# Fitting a helical minibinder to the loops of thiamine diphosphokinase

Loops pose a mixed chemical problem. At this site on thiamine diphosphokinase, aromatic and aliphatic side chains lie among charged groups and exposed backbone, so a binder must cover greasy surface without burying polar atoms unpaired. All structures and outcomes here are computed predictions, not measurements.

Target sequence: MTAIGIIGNGPQNYPDFAPFKEEIDFWIAADRGALALLAHNIPIDLAVGDFDSITADEKEHVRLHAKQFEEYPAEKDETDLEIALLKALEKHPERLYLFGVTGGRLDHEMINIQLLHTITENGVHGMIVDQSNLVELYKPGEYTVESSALYTNISFIPFSPTIKGLTLTGFYYPLSDKTVTWGSTLCISNRLIRNIGTFSFAEGILLLIKSRDTIQR

Starting binder: MTYAEKLFEVIKKYAPEENLENVKEAIEYMAGDATDLEELEDVLEDMWEGYLYQQGKTEEDYQEMLEELNQ

This is the structural model for those sequences.
Amino acid sequence: MTAIGIIGNGPQNYPDFAPFKEEIDFWIAADRGALALLAHNIPIDLAVGDFDSITADEKEHVRLHAKQFEEYPAEKDETDLEIALLKALEKHPERLYLFGVTGGRLDHEMINIQLLHTITENGVHGMIVDQSNLVELYKPGEYTVESSALYTNISFIPFSPTIKGLTLTGFYYPLSDKTVTWGSTLCISNRLIRNIGTFSFAEGILLLIKSRDTIQR
Amino acid sequence: MTYAEKLFEVIKKYAPEENLENVKEAIEYMAGDATDLEELEDVLEDMWEGYLYQQGKTEEDYQEMLEELNQ
């Protein structure tokens, strides 16, 4: 299985799903996220949750249209998103996309971004995607970034106390072997000067956020 | 000398030496089509706000770069 999409119970700030529909082989919906898949005519391969946030008619609609429907008690230890993530990781995908997990309560958003670390620890390439952002997490190594018409701003954000050896090539604001610390704004709002740029670092955990302005542009 | 080369000669005195080839490439991209000094000043301001200030350069450094560019 190449790519799995998970849609969570967060605000409806989705991207255009069209490019993702062709890439994603298996769709998992957590709780109210199932209604978003139905509204966008995306088949639901698995729906999980307690489904306490939707009406009985909505739940029946989901049950009739999901290939698999797994209802859990409301007072379990795991969130519906955590259950959906565990189900996805059991299938050993190459890539995992998270939708509907940002833009609401900040505490939920921050924890959901931290799930990218769990996904990476399982050998899977995780991405959070919403209307304005694509978020990835990286461990030390050497990587490429491709240009995107949708997300022209590229930010490198320390997700550990220190990033060592940060090198950015093919960007407006290049770096060579730079140490960057938690709270630094040095590496935000960069842009590519080529179709492909490279970044590398020797120590730490790094968030890559590709973004666009969605207001009056 | 092109406008991009002129801008690079000004900025290289203030950028880290180990980064100069990459800075040159970025300047050639941003200023390669420049046709006057006003366009160069716009690129310099962008490099100042997005890069040089955070590298520890001062507003006096920026004013010196502007003065040098206009010569």
């Amino acid at each position: 299985m190449t790519a799995i999409g998970i849609i969570g119970n967060g605000p409806q700030n989705y991207p255009d799903f069209a490019p993702f529909k062709e890439e994603i082989d298996f769709w998992i919906a957590a709780d109210r996220g199932a209604l978003a898949l139905l509204a966008h005519n995306i088949p639901i391969d698995l729906a999980v949750g307690d489904f306490d946030s939707i009406t009985a008619d909505e739940k029946e609609h989901v049950r009739l249209h999901a290939k698999q429907f797994e209802e859990y008690p409301a007072e379990k230890d795991e969130t519906d998103l955590e259950i959906a993530l565990l189900k996805a990781l059991e299938k050993h995908p190459e890539r995992l996309y998270l939708f509907g997990v940002t833009g609401g309560r900040l505490d939920h958003e921050m924890i959901n971004i931290q799930l990218l670390h769990t996904i990476t620890e399982n050998g899977v390439h995780g991405m959070i995607v919403d209307q304005s952002n694509l978020v990835e997490l990286y461990k030390p190594g050497e990587y490429t970034v491709e240009s995107s018409a949708l997300y022209t701003n590229i930010s490198f954000i320390p997700f550990s106390p220190t990033i060592k050896g940060l090198t950015l090539t093919g960007f407006y604001y290049p770096l060579s072997d730079k140490t960057v610390t938690w709270g630094s704004t040095l590496c935000i709002s960069n842009r590519l000067i080529r179709n492909i740029g490279t970044f590398s670092f020797a120590e730490g955990i790094l968030l890559l956020i590709k973004s666009r302005d969605t207001i009056q542009r | 000398m092109t406008y991009a080369e002129k801008l690079f000669e000004v900025i290289k005195k203030y950028a880290p030496e180990e980064n100069l080839e990459n800075v040159k490439e970025a300047i050639e991209y941003m200023a390669g089509d420049a046709t006057d000094l006003e366009e160069l000043e716009d690129v310099l301001e962008d490099m100042w706000e997005g890069y040089l200030y955070q590298q520890g350069k001062t507003e006096e450094d920026y004013q010196e770069m502007l003065e040098e560019l206009n010569q």

The 71-residue binder meets the site with its second and third helices. Each round makes substitutions in the template, the best design so far, and is compared with it.

## Round 1: Y51F and Q55F

On helix 3, binder Y51 rests against target Y173, while Q55 grazes target L175, K178 and L186. With phenylalanine at both positions, predicted affinity is lower, and the template stays. The variant cannot be placed reliably, and either the missing hydroxyl or the added ring could be responsible.

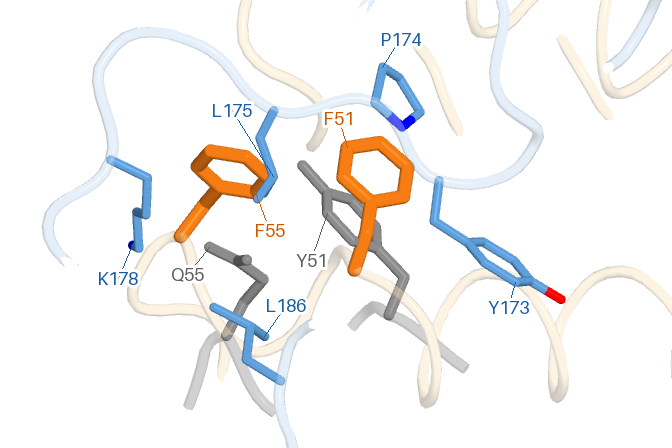
Y51F and Q55F near target Y173, L175, K178 and L186, with old side chains gray, new ones orange and target residues blue. Here and below, any dashes link polar atoms that lie close in one sampled model; the discussion ignores those that don't recur across predictions.

## Round 2: E18R and Q54R

Binder E18 brushes target S176, and Q54 touches target L186 and hydrogen-bonds to its backbone. The double arginine variant underperforms in silico and is dropped. Its position on the target is uncertain, and the effects of the two new charges cannot be separated.

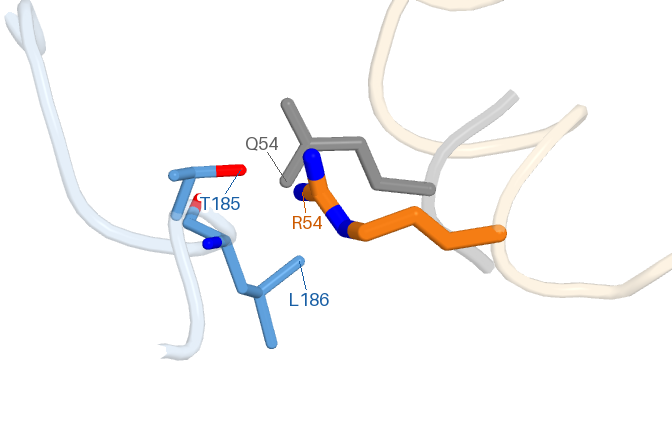
Q54R, superimposed on the template's pose, beside target T185 and L186.

## Round 3: A26L

Binder A26 sets its methyl group against target Y172. Leucine lowers predicted affinity, so alanine stays. No dependable complex emerges, perhaps because there is little room for a larger side chain.

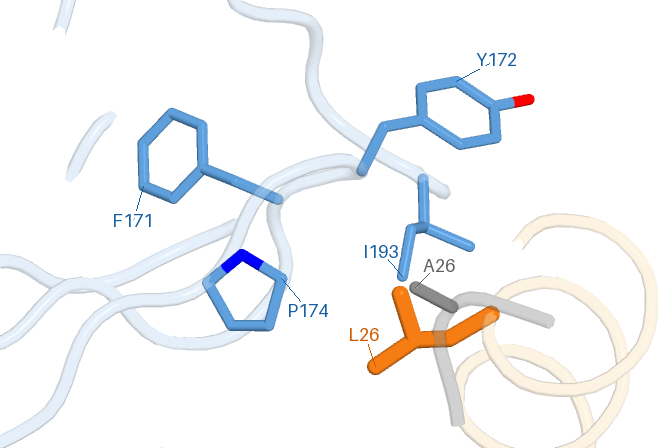
A26L among target F171, Y172, P174 and I193.

## Round 4: N22P and Y29L

Binder N22 touches target P174, and Y29 lies across target Y172 and I193. The pair underperforms in silico and is set aside, with its binding mode unresolved. Proline may disturb helix 2, or leucine may be a poor replacement for a broad ring.

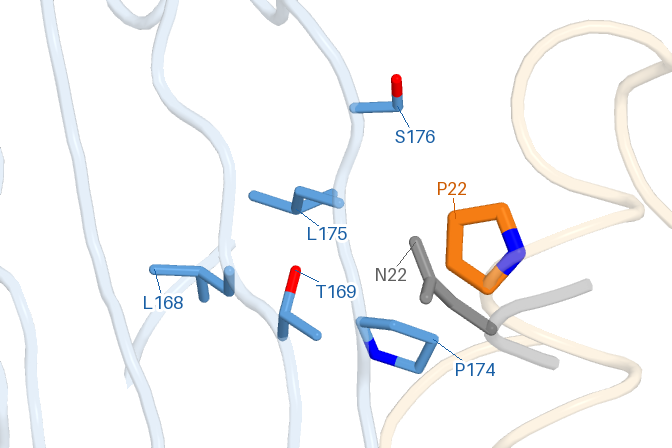
N22P near target P174, L175 and S176.

## Round 5: Q54E

This substitution turns the binder amide that bonds to the backbone of target L186 into a carboxylate. Predicted affinity falls, and the template is unchanged. The model finds no convincing placement. Glutamate's side chain cannot donate a hydrogen bond, which would matter if its partner is a backbone carbonyl.

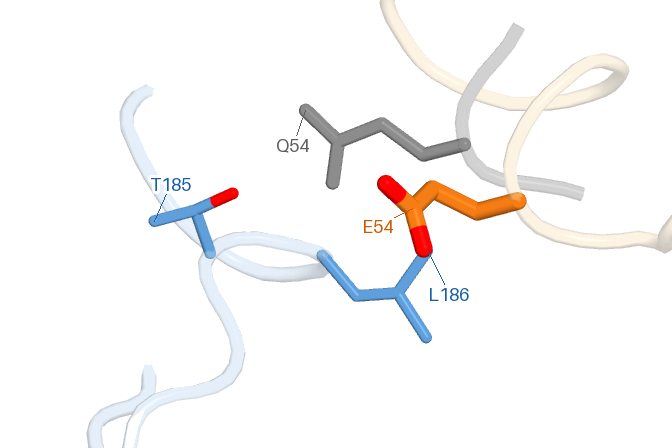
Q54E beside target T185 and L186.

## Round 6: N22A and A26M

Binder N22, against target P174, shrinks while A26, against target Y172, grows. The variant underperforms in silico and is discarded. Its docking is uncertain, but crowding at position 26 would fit both this result and that of A26L.

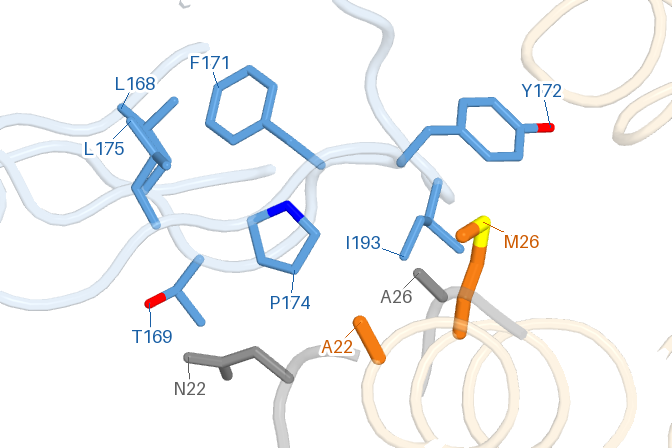
N22A and A26M near target F171, Y172, P174 and I193.

## Round 7: N22S and A26R

The same binder positions, facing target P174 and Y172, now receive a small hydroxyl and a long cation. Predicted affinity is lower, with no trustworthy pose, and the template stands. Every enlargement of A26 has fared poorly, although only leucine was tested alone.

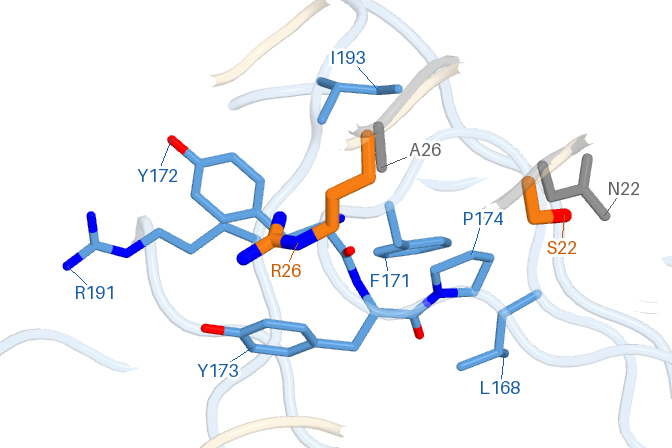
N22S and A26R, superimposed on the template's pose, near target Y172, P174 and I193.

## Round 8: G50L

Binder G50, lacking a side chain, only skims target Y173. Leucine underperforms in silico and is not kept. The complex is poorly defined; a branched, wholly nonpolar group may not suit this gap.

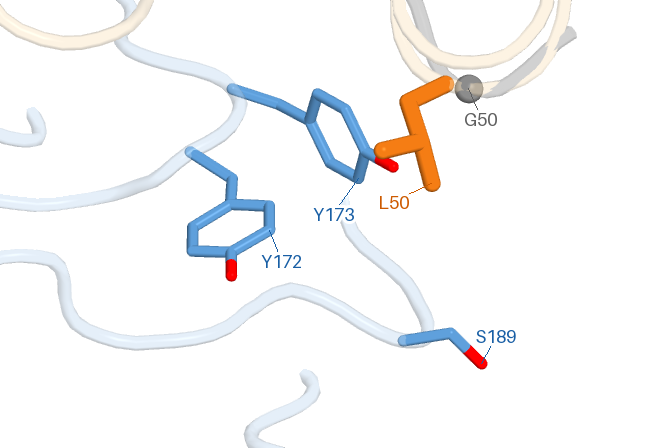
G50L, superimposed on the template's pose, near target Y172, Y173 and S189.

## Round 9: M47Y

Binder M47 makes a nonpolar contact with target Y173. With tyrosine, predicted affinity is much higher, and this variant becomes the template.

Y47 keeps the Y173 contact and adds a hydrogen bond to the backbone of target Y172. A rigid ring tipped with a hydroxyl probably serves both the greasy and polar sides of this loop. Elsewhere, binder E18 settles against target S176, and N19 gains hydrogen bonds to that serine's side chain and backbone.

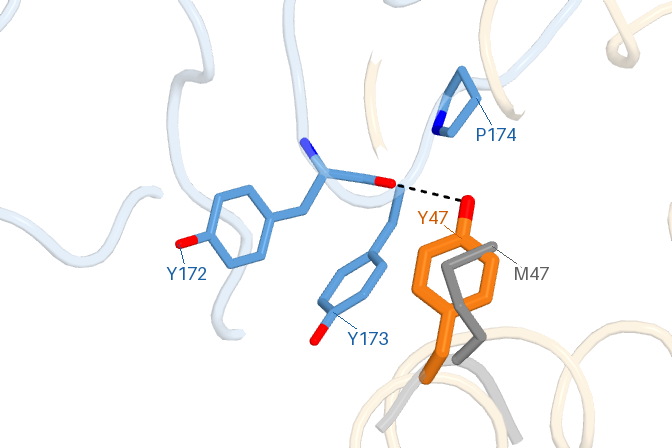
M47Y beside target Y172, Y173 and P174.

## Round 10: N19T

Binder N19 touches target P174 and L175, and hydrogen-bonds to the P174 backbone and to both backbone and side chain of S176. Threonine sharply lowers predicted affinity and is rejected. No reliable pose remains; the shorter, branched side chain probably cannot reproduce the amide's network.

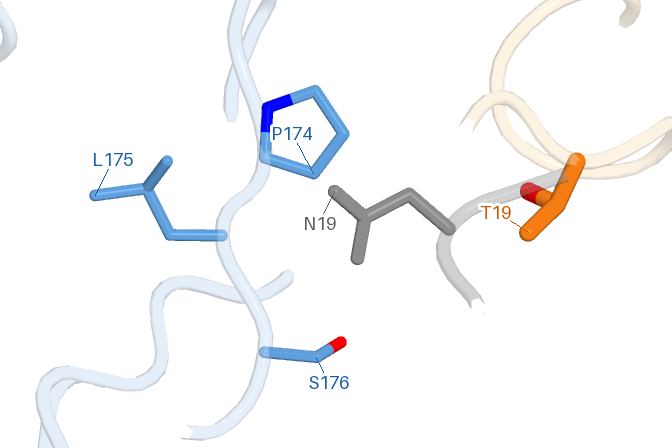
N19T, superimposed on the template's pose, beside target P174, L175 and S176.

## Round 11: Y29F and G50N

Binder Y29 covers target Y172 and I193, while G50 hardly reaches target Y173. Together the substitutions outperform the template in silico, and both are carried forward.

F29 retains the Y172 contact, and N50 now leans on Y173. Binder N22 gains hydrogen bonds to the backbone of target G170 and F171, while N19 loses its backbone bonds and its L175 contact. A compact amide may fill the gap better than leucine did, but neither substitution can be credited alone.

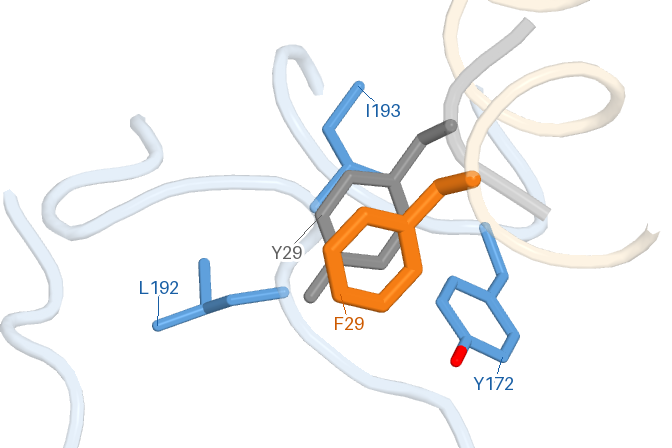
Y29F near target Y172, L192 and I193.

## Round 12: Y47K

Binder Y47 lies against target Y173 and bonds to the Y172 backbone. Predicted affinity drops steeply with lysine, so tyrosine stays. The variant has no credible placement. Lysine can donate hydrogen bonds, but a flexible, charged chain is probably a poor stand-in for the ring.

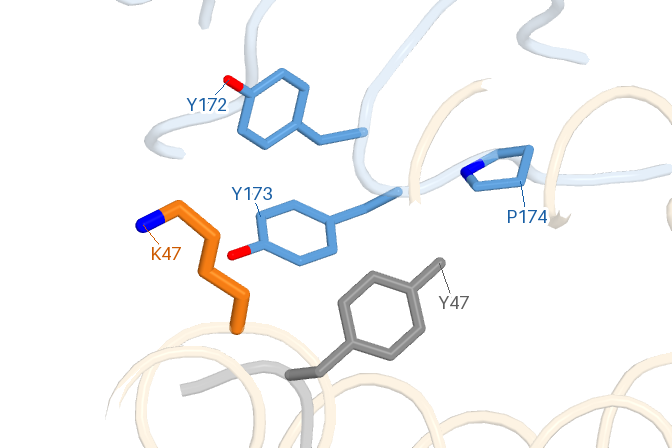
Y47K beside target Y172, Y173 and P174.

## Round 13: N19E and E25L

Binder N19 currently touches target P174 and bonds to S176. E25 contacts target I193 and forms a salt bridge with R194. This variant underperforms badly in silico and is dropped.

E19 keeps asparagine's contacts and adds L175 and the S176 backbone, while binder Q54 gains a bond to target T185. L25, however, scarcely reaches I193 or R194. The lost salt bridge, the new charge at position 19, or both may outweigh those gains.

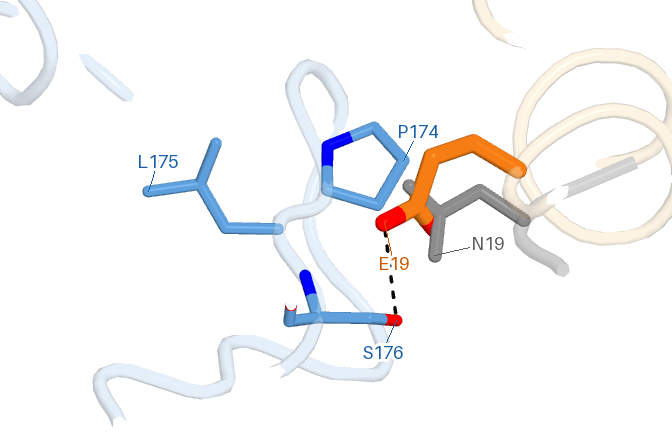
N19E beside target P174, L175 and S176.

## Round 14: M30I

Binder M30 sits against target Y172. Isoleucine raises predicted affinity and joins the template.

I30 touches the same tyrosine, so its own contacts do not explain the gain; a stiffer side chain may seat the helix differently. Binder A26 now reaches target I193, and N19 recovers L175 and its P174 backbone bond, while N22 loses its bonds to G170 and F171.

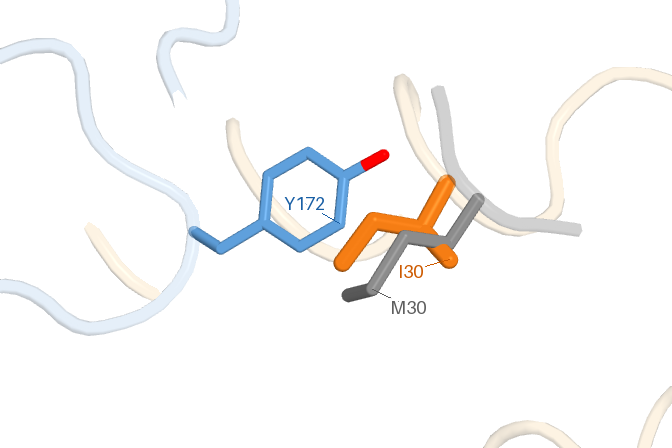
M30I beside target Y172.

## Round 15: N19D

Binder N19 again touches target P174 and L175 and bonds to S176 and the loop backbone. With aspartate, nearly identical in shape, predicted affinity is far lower, and asparagine is retained.

D19 keeps the P174 contact and the S176 side-chain bond but loses L175 and the backbone bonds. Binder Y51 also loses a bond to the P174 backbone, and N22's regained bonds to G170 and F171 do not compensate. The loop probably needs the amide's donor group and tolerates negative charge poorly.

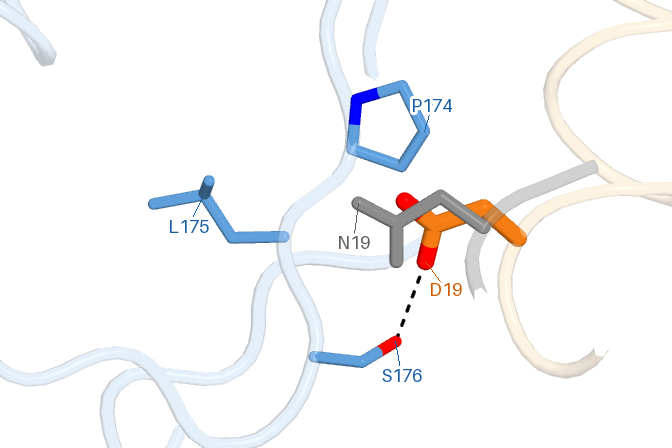
N19D beside target P174, L175 and S176.

## Round 16: N19A and Y51V

Binder N19 engages target P174 through S176, while Y51 touches target Y173 and P174 and bonds to the latter's backbone. The pair underperforms by a wide margin in silico and is discarded. No firm pose emerges, plausibly because neither smaller side chain can hydrogen-bond to the loop.

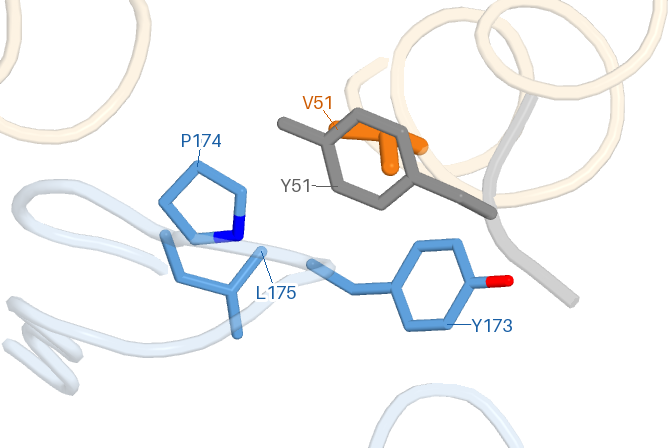
Y51V near target Y173, P174 and L175.

## Round 17: E25A and D46Y

Binder E25 contacts target I193 and pairs with R194, whereas D46 now only brushes target Y173. Predicted affinity is much lower, and the template stays.

Y46 meets target Y172 and hydrogen-bonds to Y173, but A25 forfeits the salt bridge and only skims I193. Binder N19 also loses L175 and its P174 backbone bond. Both variants lacking E25 fare badly, which suggests the ion pair matters, though neither isolates it.

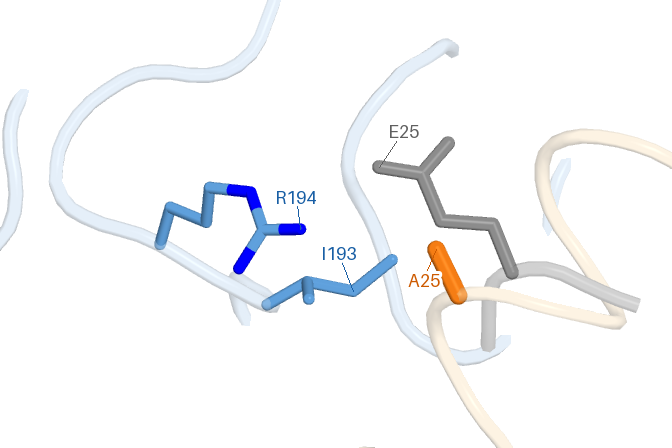
E25A beside target I193 and R194.

## Round 18: N22G and Q54R

Binder N22 touches target P174, while Q54 bonds to target T185 and rests on L186. The variant outperforms the template in silico and replaces it.

G22 makes only slight contact with P174. R54 keeps L186 and bonds to the backbone of target T185 and I188, as suits a long hydrogen-bond donor. Q54R fared poorly in round 2, with a different partner substitution and template, so context seems to matter and the credit here cannot be divided.

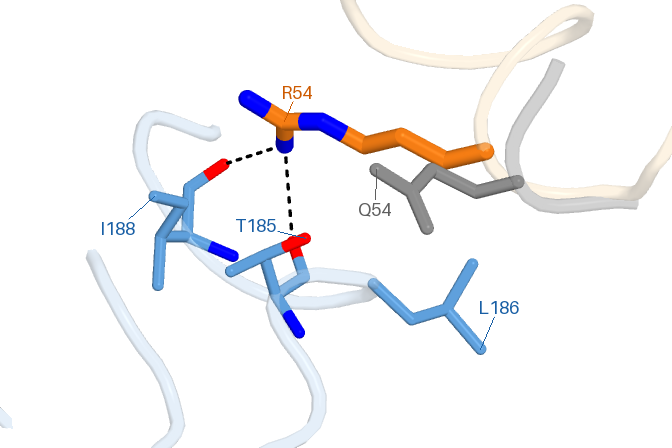
Q54R beside target T185, L186 and I188.

## What this target wants from a binder

The best design is that of round 18, carrying N22G, Y29F, M30I, M47Y, G50N and Q54R. Its interface is modelled with confidence, and its predicted affinity is far higher than the starting binder's.

Final binder: MTYAEKLFEVIKKYAPEENLEGVKEAIEFIAGDATDLEELEDVLEDYWENYLYRQGKTEEDYQEMLEELNQ

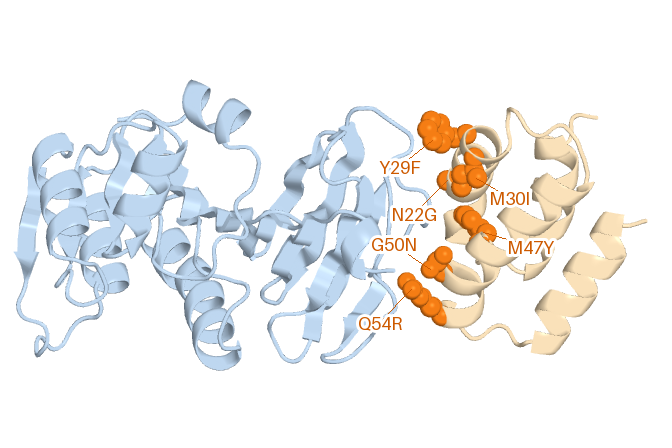
The final complex, with the target pale blue, the binder pale orange and side chains that differ from the start as orange spheres.

The predictions favor a binder that surrounds the target's Y172, Y173 and P174 while hydrogen-bonding to nearby backbone. On helix 2, that means a small A26, an aromatic F29 and a branched I30 against Y172, with V23 against P174. At either end of this patch, they favor a neutral amide at position 19 for target S176 and an acid at 25 for target R194.

On helix 3, tyrosine at 47 has the clearest support, combining contact with target Y173 and a backbone hydrogen bond. Y51 plays a similar role at target P174, N50 adds contact with Y173, and R54 reaches the backbone around target L186, though these were only changed to or from those residues alongside other substitutions.

The predictions disfavor bulk at 26, leucine at 50, lysine at 47, glutamate at 54, and replacing N19 or E25. New contacts alone are not enough, since variants that gain some while giving up established polar interactions can still have much lower predicted affinity.